# A nanobody interface with a Reinekea YfcL family protein

The starting design is a nanobody (VHH) with no reliably predicted way of sitting on its target, a YfcL family protein from Reinekea. All structures and binding changes described here are computed, not measured.

Target sequence: MSNLTADLNLEATQWSTQTVSALKQYEQSCADDQLFYIGYLIPLVERLELEDESLQATVEQWHTNYRGYVEQCMAEDNMSASDRQGVLQVFTEVLG

Starting design: EVQLVESGGGLVQAGGSLRLSCVASGITISDDLMAWYRQPPGNERDWVATIYKGLTRYADSVKGRFTVSRDNAKNTLYLQMNSLEPEDTATYYCWDRDYDIWGQGTLVTVSS

Folding the sequences together gives this model.
Amino acid sequence: MSNLTADLNLEATQWSTQTVSALKQYEQSCADDQLFYIGYLIPLVERLELEDESLQATVEQWHTNYRGYVEQCMAEDNMSASDRQGVLQVFTEVLG
Amino acid sequence: EVQLVESGGGLVQAGGSLRLSCVASGITISDDLMAWYRQPPGNERDWVATIYKGLTRYADSVKGRFTVSRDNAKNTLYLQMNSLEPEDTATYYCWDRDYDIWGQGTLVTVSS
Repeated sequence: MSNLTADLNLEATQWSTQTVSALKQYEQSCADDQLFYIGYLIPLVERLELEDESLQATVEQWHTNYRGYVEQCMAEDNMSASDRQGVLQVFTEVLG
Repeated sequence: EVQLVESGGGLVQAGGSLRLSCVASGITISDDLMAWYRQPPGNERDWVATIYKGLTRYADSVKGRFTVSRDNAKNTLYLQMNSLEPEDTATYYCWDRDYDIWGQGTLVTVSS
């Protein structure tokens, strides 16, 4: 069942709701400096949803797209190496 | 229309203080990740401070002198700048990460 569910295509809104929920759940128990990384991640889910509104993709494909989008944003924002690592570490802990 | 408008800049002597405001309209900023940046004359834009909910972070060059805060009732982000130095001379911009928008900036000039 889990493998079959992982293969299902999700609309942008379905994926966005699921992902924001996971990030907000992690936010409730994380360390203070992880809060900044979660605060960086959450609005990017919504921005990606709006850019890819009609896209349907598997969870894995969405996470790949989202990771790429996050990396692009961090580069454009001139984030320090340690902050970039922290954002991606939270990404991996929450989303795999 | 969504916009950010900075104010409170001006000319101040070294050692002095200023309080910058960034008023948001068209959005509610209460939980947004927001930041202050500054661009010294002839230089690149530098990060100054970030706020997310109640947590704040600062560039090393301003720690202990600058304080970022947010007033939800006024939908306004603030930067309190104390012990100003000539190196703090710059145009200061506020940024809202959630909407990826910038204000037009407010000029701070610190004279020796």

Residues are numbered sequentially along each chain, not by an antibody scheme. Each variant edits the current lead, the best binder so far, and is compared with it.

## CDR3 and target Y40, P43 and R47

If the binder is given T56S/R97L, it is predicted to bind better. A defined complex emerges, with L97 in CDR3 against target Y40 and P43 and its backbone hydrogen-bonded to target R47. S56 in CDR2 only grazes target F36. Leucine plausibly suits this nonpolar patch better than arginine, though neither edit is isolated. Both carry forward.

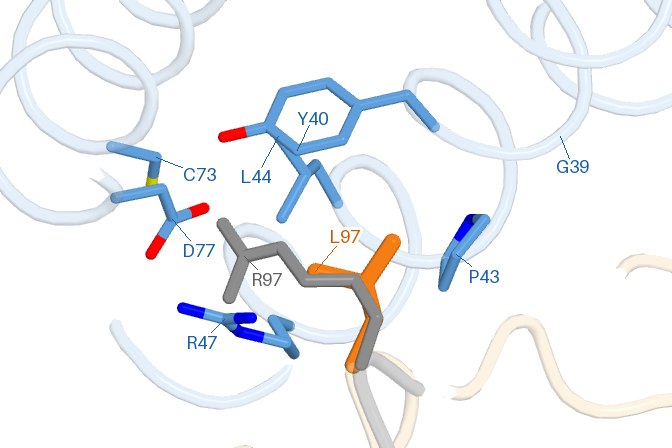
R97L near target Y40, P43 and R47, with the old side chain gray, the new one orange and target residues blue. Dashes in these pictures mark polar contacts in a single prediction; the description keeps to bonds found in a majority of the models.

## The helical face from target F36 to R47

Once L33I/T50Y is made, the predicted interaction is severely undermined. In the current lead, L33 in CDR1 rests on target G39 and Y40, and T50 on target F36. The variant cannot be placed reliably, and neither edit can be singled out.

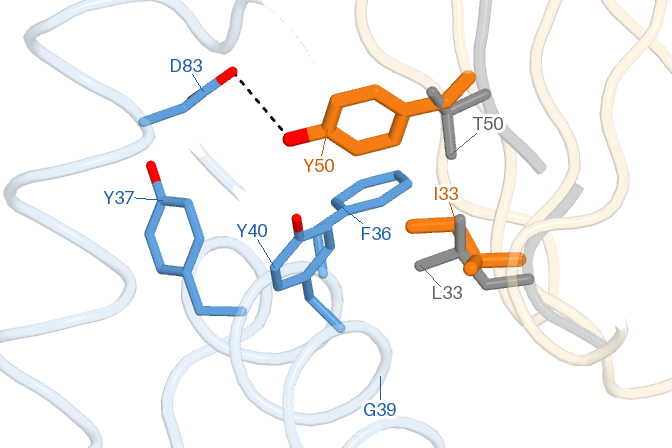
L33I/T50Y beside target F36, G39 and Y40.

Carrying L33F/L97I/D100T, the binder is expected to bind less readily. Two contacting leucines change shape, and D100 loses the charge behind its salt bridge to target R47. Any of these could matter, and no dependable arrangement emerges.

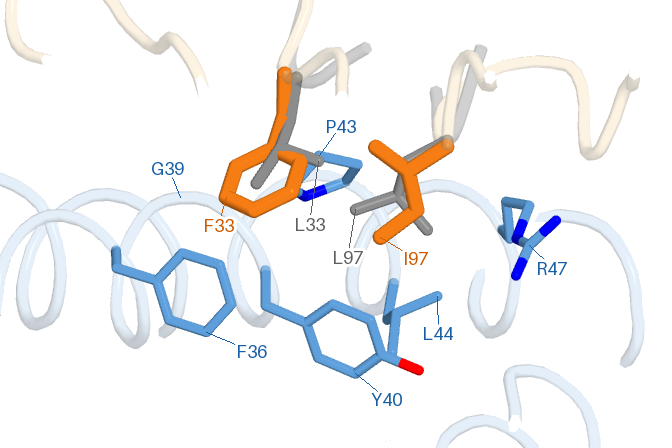
L97I and L33F near target F36, Y40 and P43.

Given L97F/D98S, the binder is predicted to bind worse. A larger ring replaces the leucine on target Y40 and P43, while D98, also against P43, shrinks. Crowding is possible, but the variant's placement is uncertain.

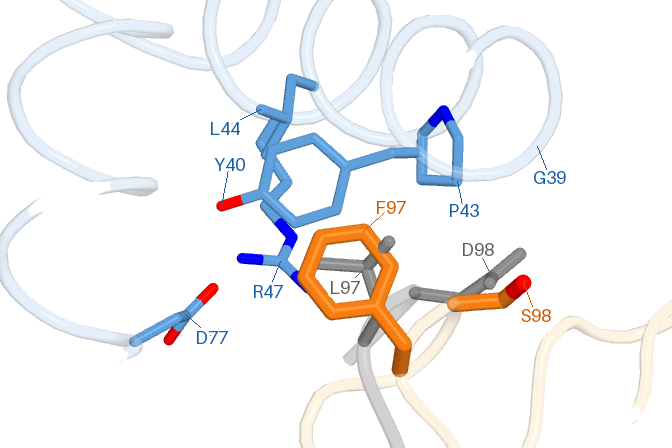
L97F/D98S beside target Y40, P43 and R47.

## CDR2 and target E27, F36 and D83

Once T50R/Y52Q/K53H is made, the modelled interaction is much weaker and has no settled geometry. In the current lead, T50 touches target F36, Y52 covers target L35, F36 and G39, and target E27 takes a hydrogen bond from Y52 and a salt bridge from K53. The edits probably disturb both packing and polar pairing.

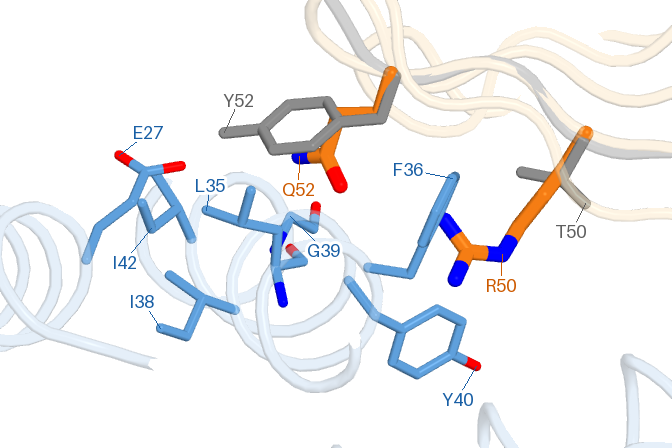
Y52Q and T50R near target E27, L35 and F36, with the variant laid onto the earlier design's pose.

With T50S/R57L, the binder is predicted to bind far less readily, and its position is unclear. Both original residues lie against target F36, and R57 also forms a salt bridge with target D83. Leucine cannot supply that charge, which may contribute.

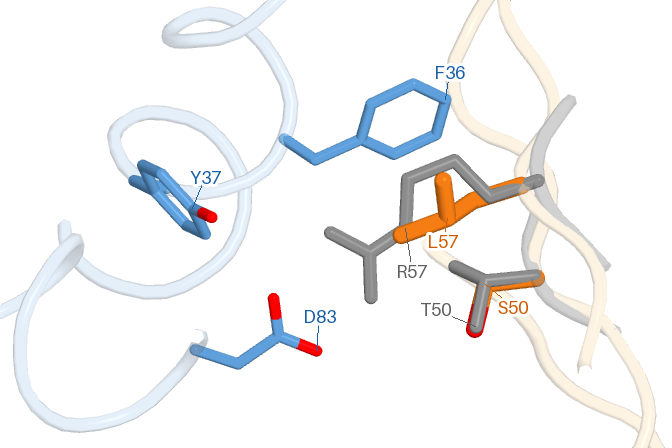
T50S/R57L near target F36, Y37 and D83, overlaid on the earlier design's pose.

## CDR3 and target D77

If the binder receives W95R, it is expected to bind better. Tryptophan only brushes target D77, whereas arginine forms a salt bridge with it. That pairing apparently outweighs the like charge of nearby target R47 and the contacts lost elsewhere: binder L33 with target G39, binder L97 with target P43, and binder Y37's hydrogen bond to the D77 backbone. W95R carries forward.

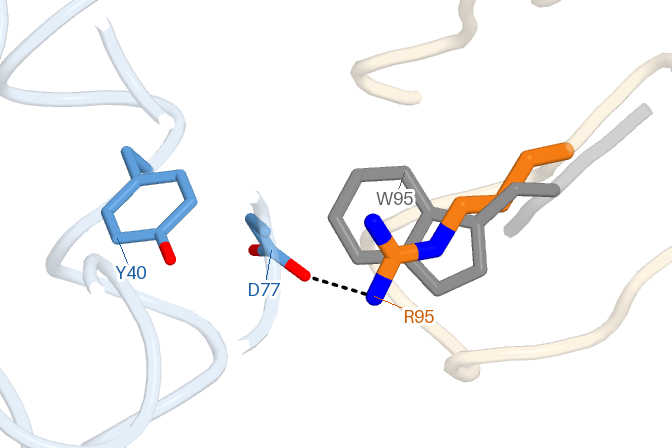
W95R beside target Y40 and D77.

## CDR1 and CDR2 along target D32 to Y40

Once L33F/L55K is made, predicted binding falls sharply. F33 reaches target F36 and G39 as well as Y40. K55 keeps leucine's contacts with target D32 and L35 and gains a salt bridge to D32, but leaves F36. The added contacts bring no net benefit here.

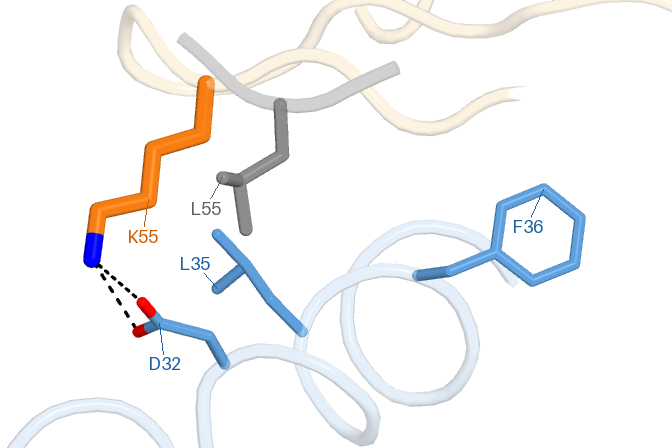
L55K beside target D32, L35 and F36.

Bearing L33F alone, the binder is expected to bind less readily. The ring again spans target F36, G39 and Y40, and binder R45 gains a backbone hydrogen bond to target N78, so the contacts do not explain the decline. The milder loss suggests that L55K added to the previous variant's cost.

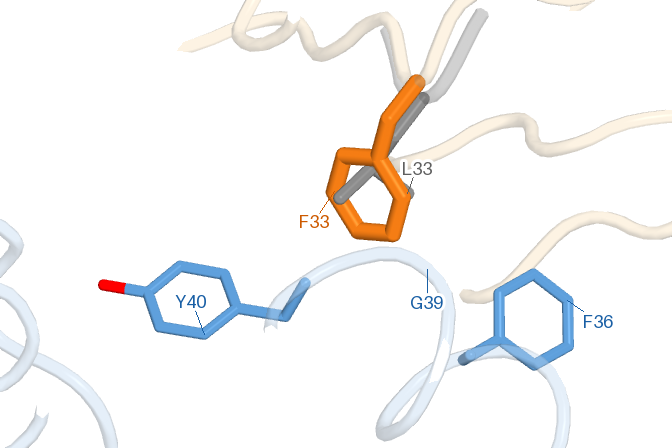
L33F beside target F36, G39 and Y40.

If given L55F/D98G, the binder is predicted to bind worse. F55 meets target D32, L35 and F36 as leucine does, and L33 regains target G39. G98, however, only skims target P43 and R47, where aspartate sat against P43. Lost packing or a more flexible CDR3 could be responsible.

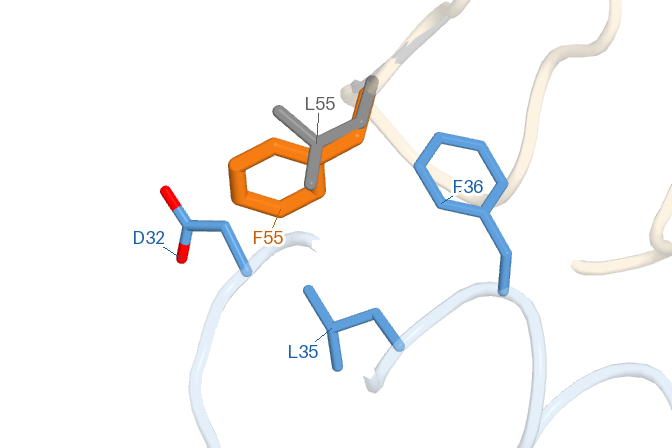
L55F beside target D32, L35 and F36.

## Binder position 52 and target E27

Once Y52T/R57M is made, the computed interaction is greatly weakened, with no trustworthy placement. Threonine is probably too short to span target E27 through G39 as tyrosine does, and neutral methionine cannot replace the salt bridge to target D83.

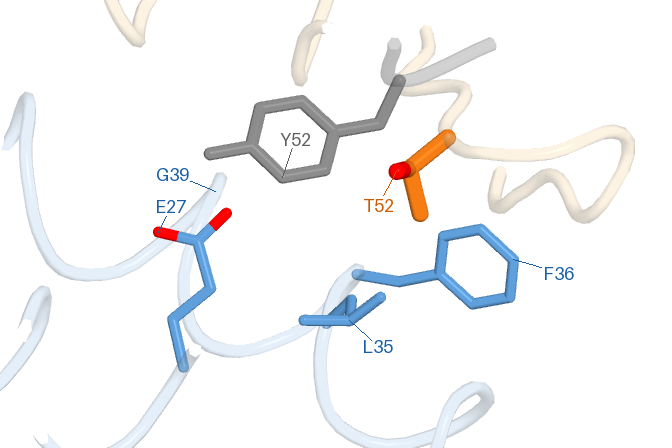
Y52T near target E27, L35, F36 and G39.

With Y52H/L97I, the binder is predicted to bind far less readily, again without a clear orientation. Histidine keeps a ring but lacks tyrosine's reach toward target E27. Isoleucine branches nearer the backbone than leucine and may fit target Y40 poorly.

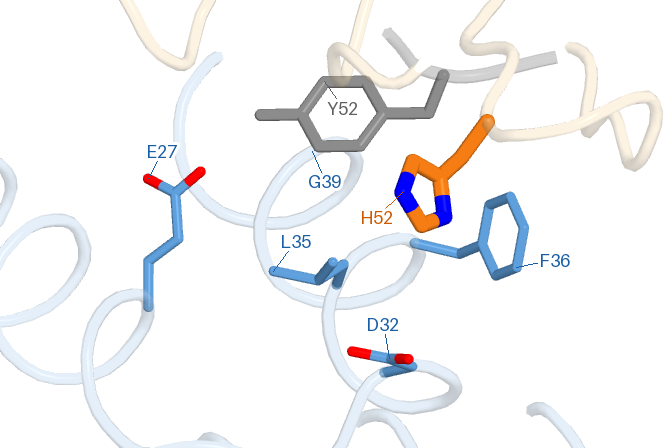
Y52H near target E27, L35 and F36.

## The loops around target D32, F36 and Y40

If the binder is given T50L/L55K/D98K, it is expected to bind better. L50 offers target F36 a larger nonpolar surface than threonine. K55 forms a salt bridge to target D32, this time keeping both L35 and F36. K98 preserves the contact with target P43, and L33 regains target G39. Lysine's value at 55 may depend on its neighbours, but no single edit can be credited. All three carry forward.

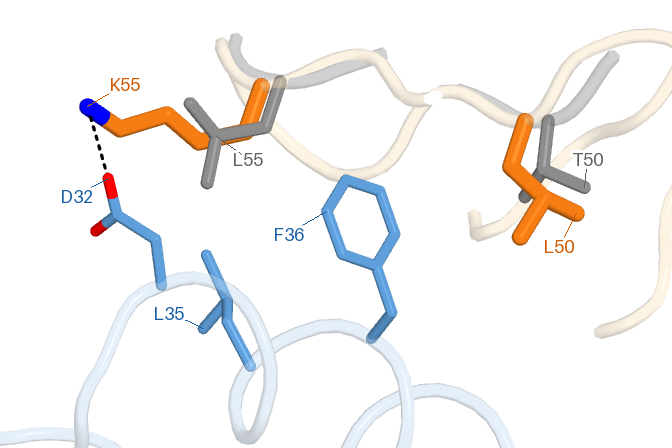
L55K and T50L beside target D32, L35 and F36.

Once L33A/L97I is made, the predicted interaction is badly undermined. Both leucines lean on target Y40 in the current lead. Shortening one and reshaping the other may leave that ring poorly covered, although the resulting complex is too uncertain to tell.

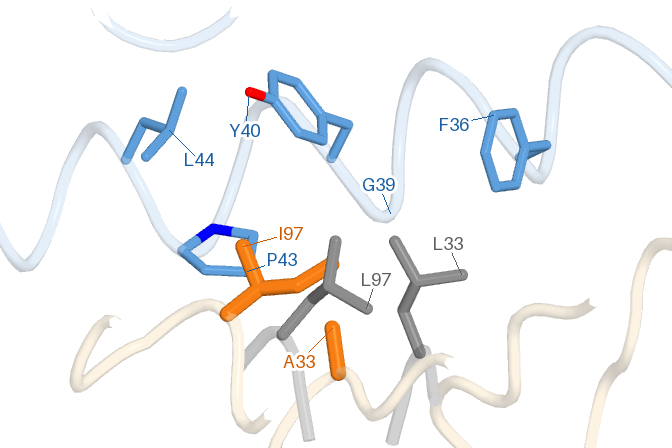
L33A/L97I near target G39, Y40 and P43.

Carrying only L33A, the binder is still expected to bind far less readily. Alanine keeps target G39 but loses Y40. Binder L97 shifts from target Y40 to P43, Y52 leaves target F36, and K98 leaves P43. Bulk at 33 therefore seems to support packing across the loops.

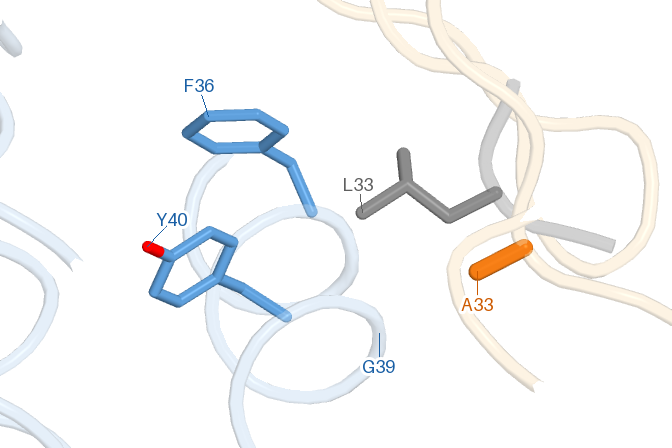
L33A beside target F36, G39 and Y40.

Given K55T/D100S, the binder is predicted to bind much worse. T55 retains target L35 and F36 but loses D32, while S100 hardly reaches target R47. Each edit removes a salt bridge, a plausible cause, though their shares cannot be separated.

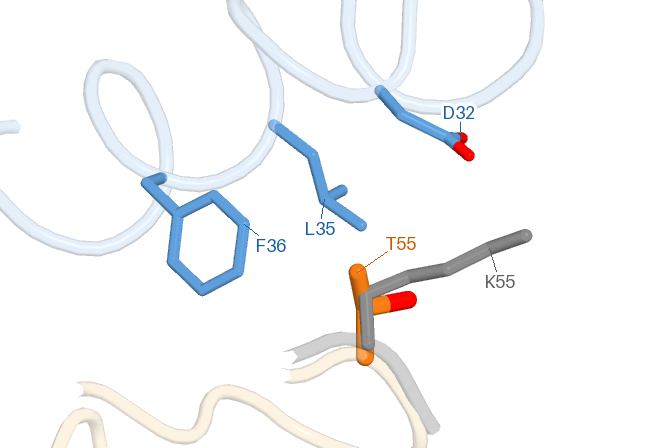
K55T beside target D32, L35 and F36.

Once L33F/S56T is made, the predicted interaction is strengthened. F33 adds target F36 to leucine's contacts with G39 and Y40. The restored T56, like serine, only grazes F36. L33F made the same contacts when it was unfavorable, so they do not explain the reversal; the intervening T50L/L55K/D98K or the accompanying S56T may matter. Both edits are kept.

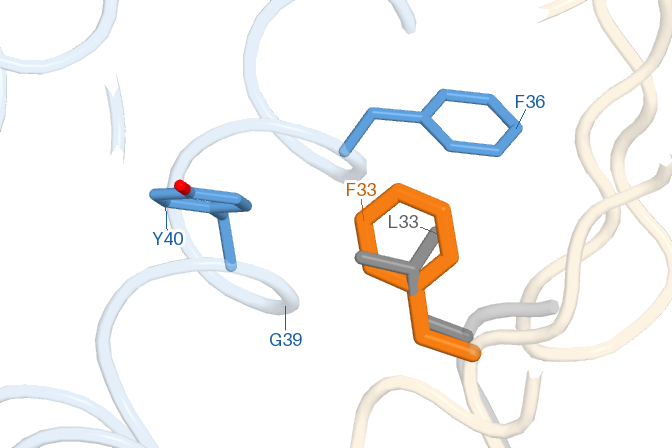
L33F beside target F36, G39 and Y40.

## The whole interface

This last variant is the best overall, differing from the start by L33F/T50L/L55K/W95R/R97L/D98K. It is predicted to bind far better than the starting design, with moderate confidence in the modelled interface.

Final design: EVQLVESGGGLVQAGGSLRLSCVASGITISDDFMAWYRQPPGNERDWVALIYKGKTRYADSVKGRFTVSRDNAKNTLYLQMNSLEPEDTATYYCRDLKYDIWGQGTLVTVSS

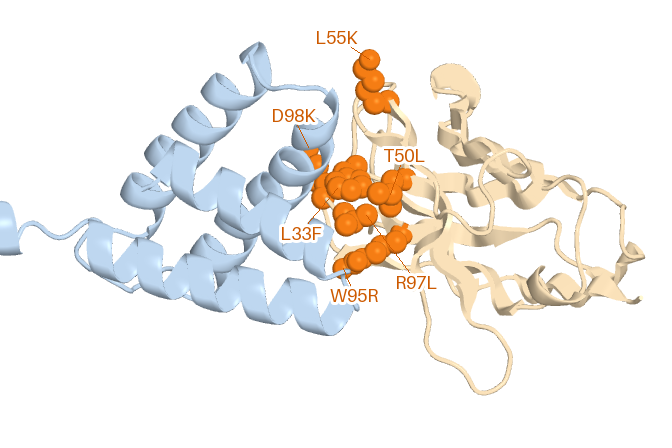
The final complex, with the target pale blue, the binder pale orange and side chains that differ from the start as orange spheres.

The predictions favor a binder that covers the target's helical patch of L35, F36, G39 and Y40 with substantial, largely nonpolar side chains. That means leucine at 50 and 97, leucine or phenylalanine at 33 depending on the surrounding sequence, and tyrosine at 52, which also hydrogen-bonds to target E27.

Around this patch they favor complementary charges: binder K55 with target D32, R57 with target D83, R95 with target D77, and D100 with target R47. Only the R95 pairing is tested by a single edit. Binder framework residue E44 adds a hydrogen bond to target N78.

The clearest thing to avoid is shrinking position 33 to alanine. Variants that replace Y52, swap L97 for isoleucine or phenylalanine, or remove the charge at 57 or 100 are also consistently predicted to bind worse, though always alongside other edits.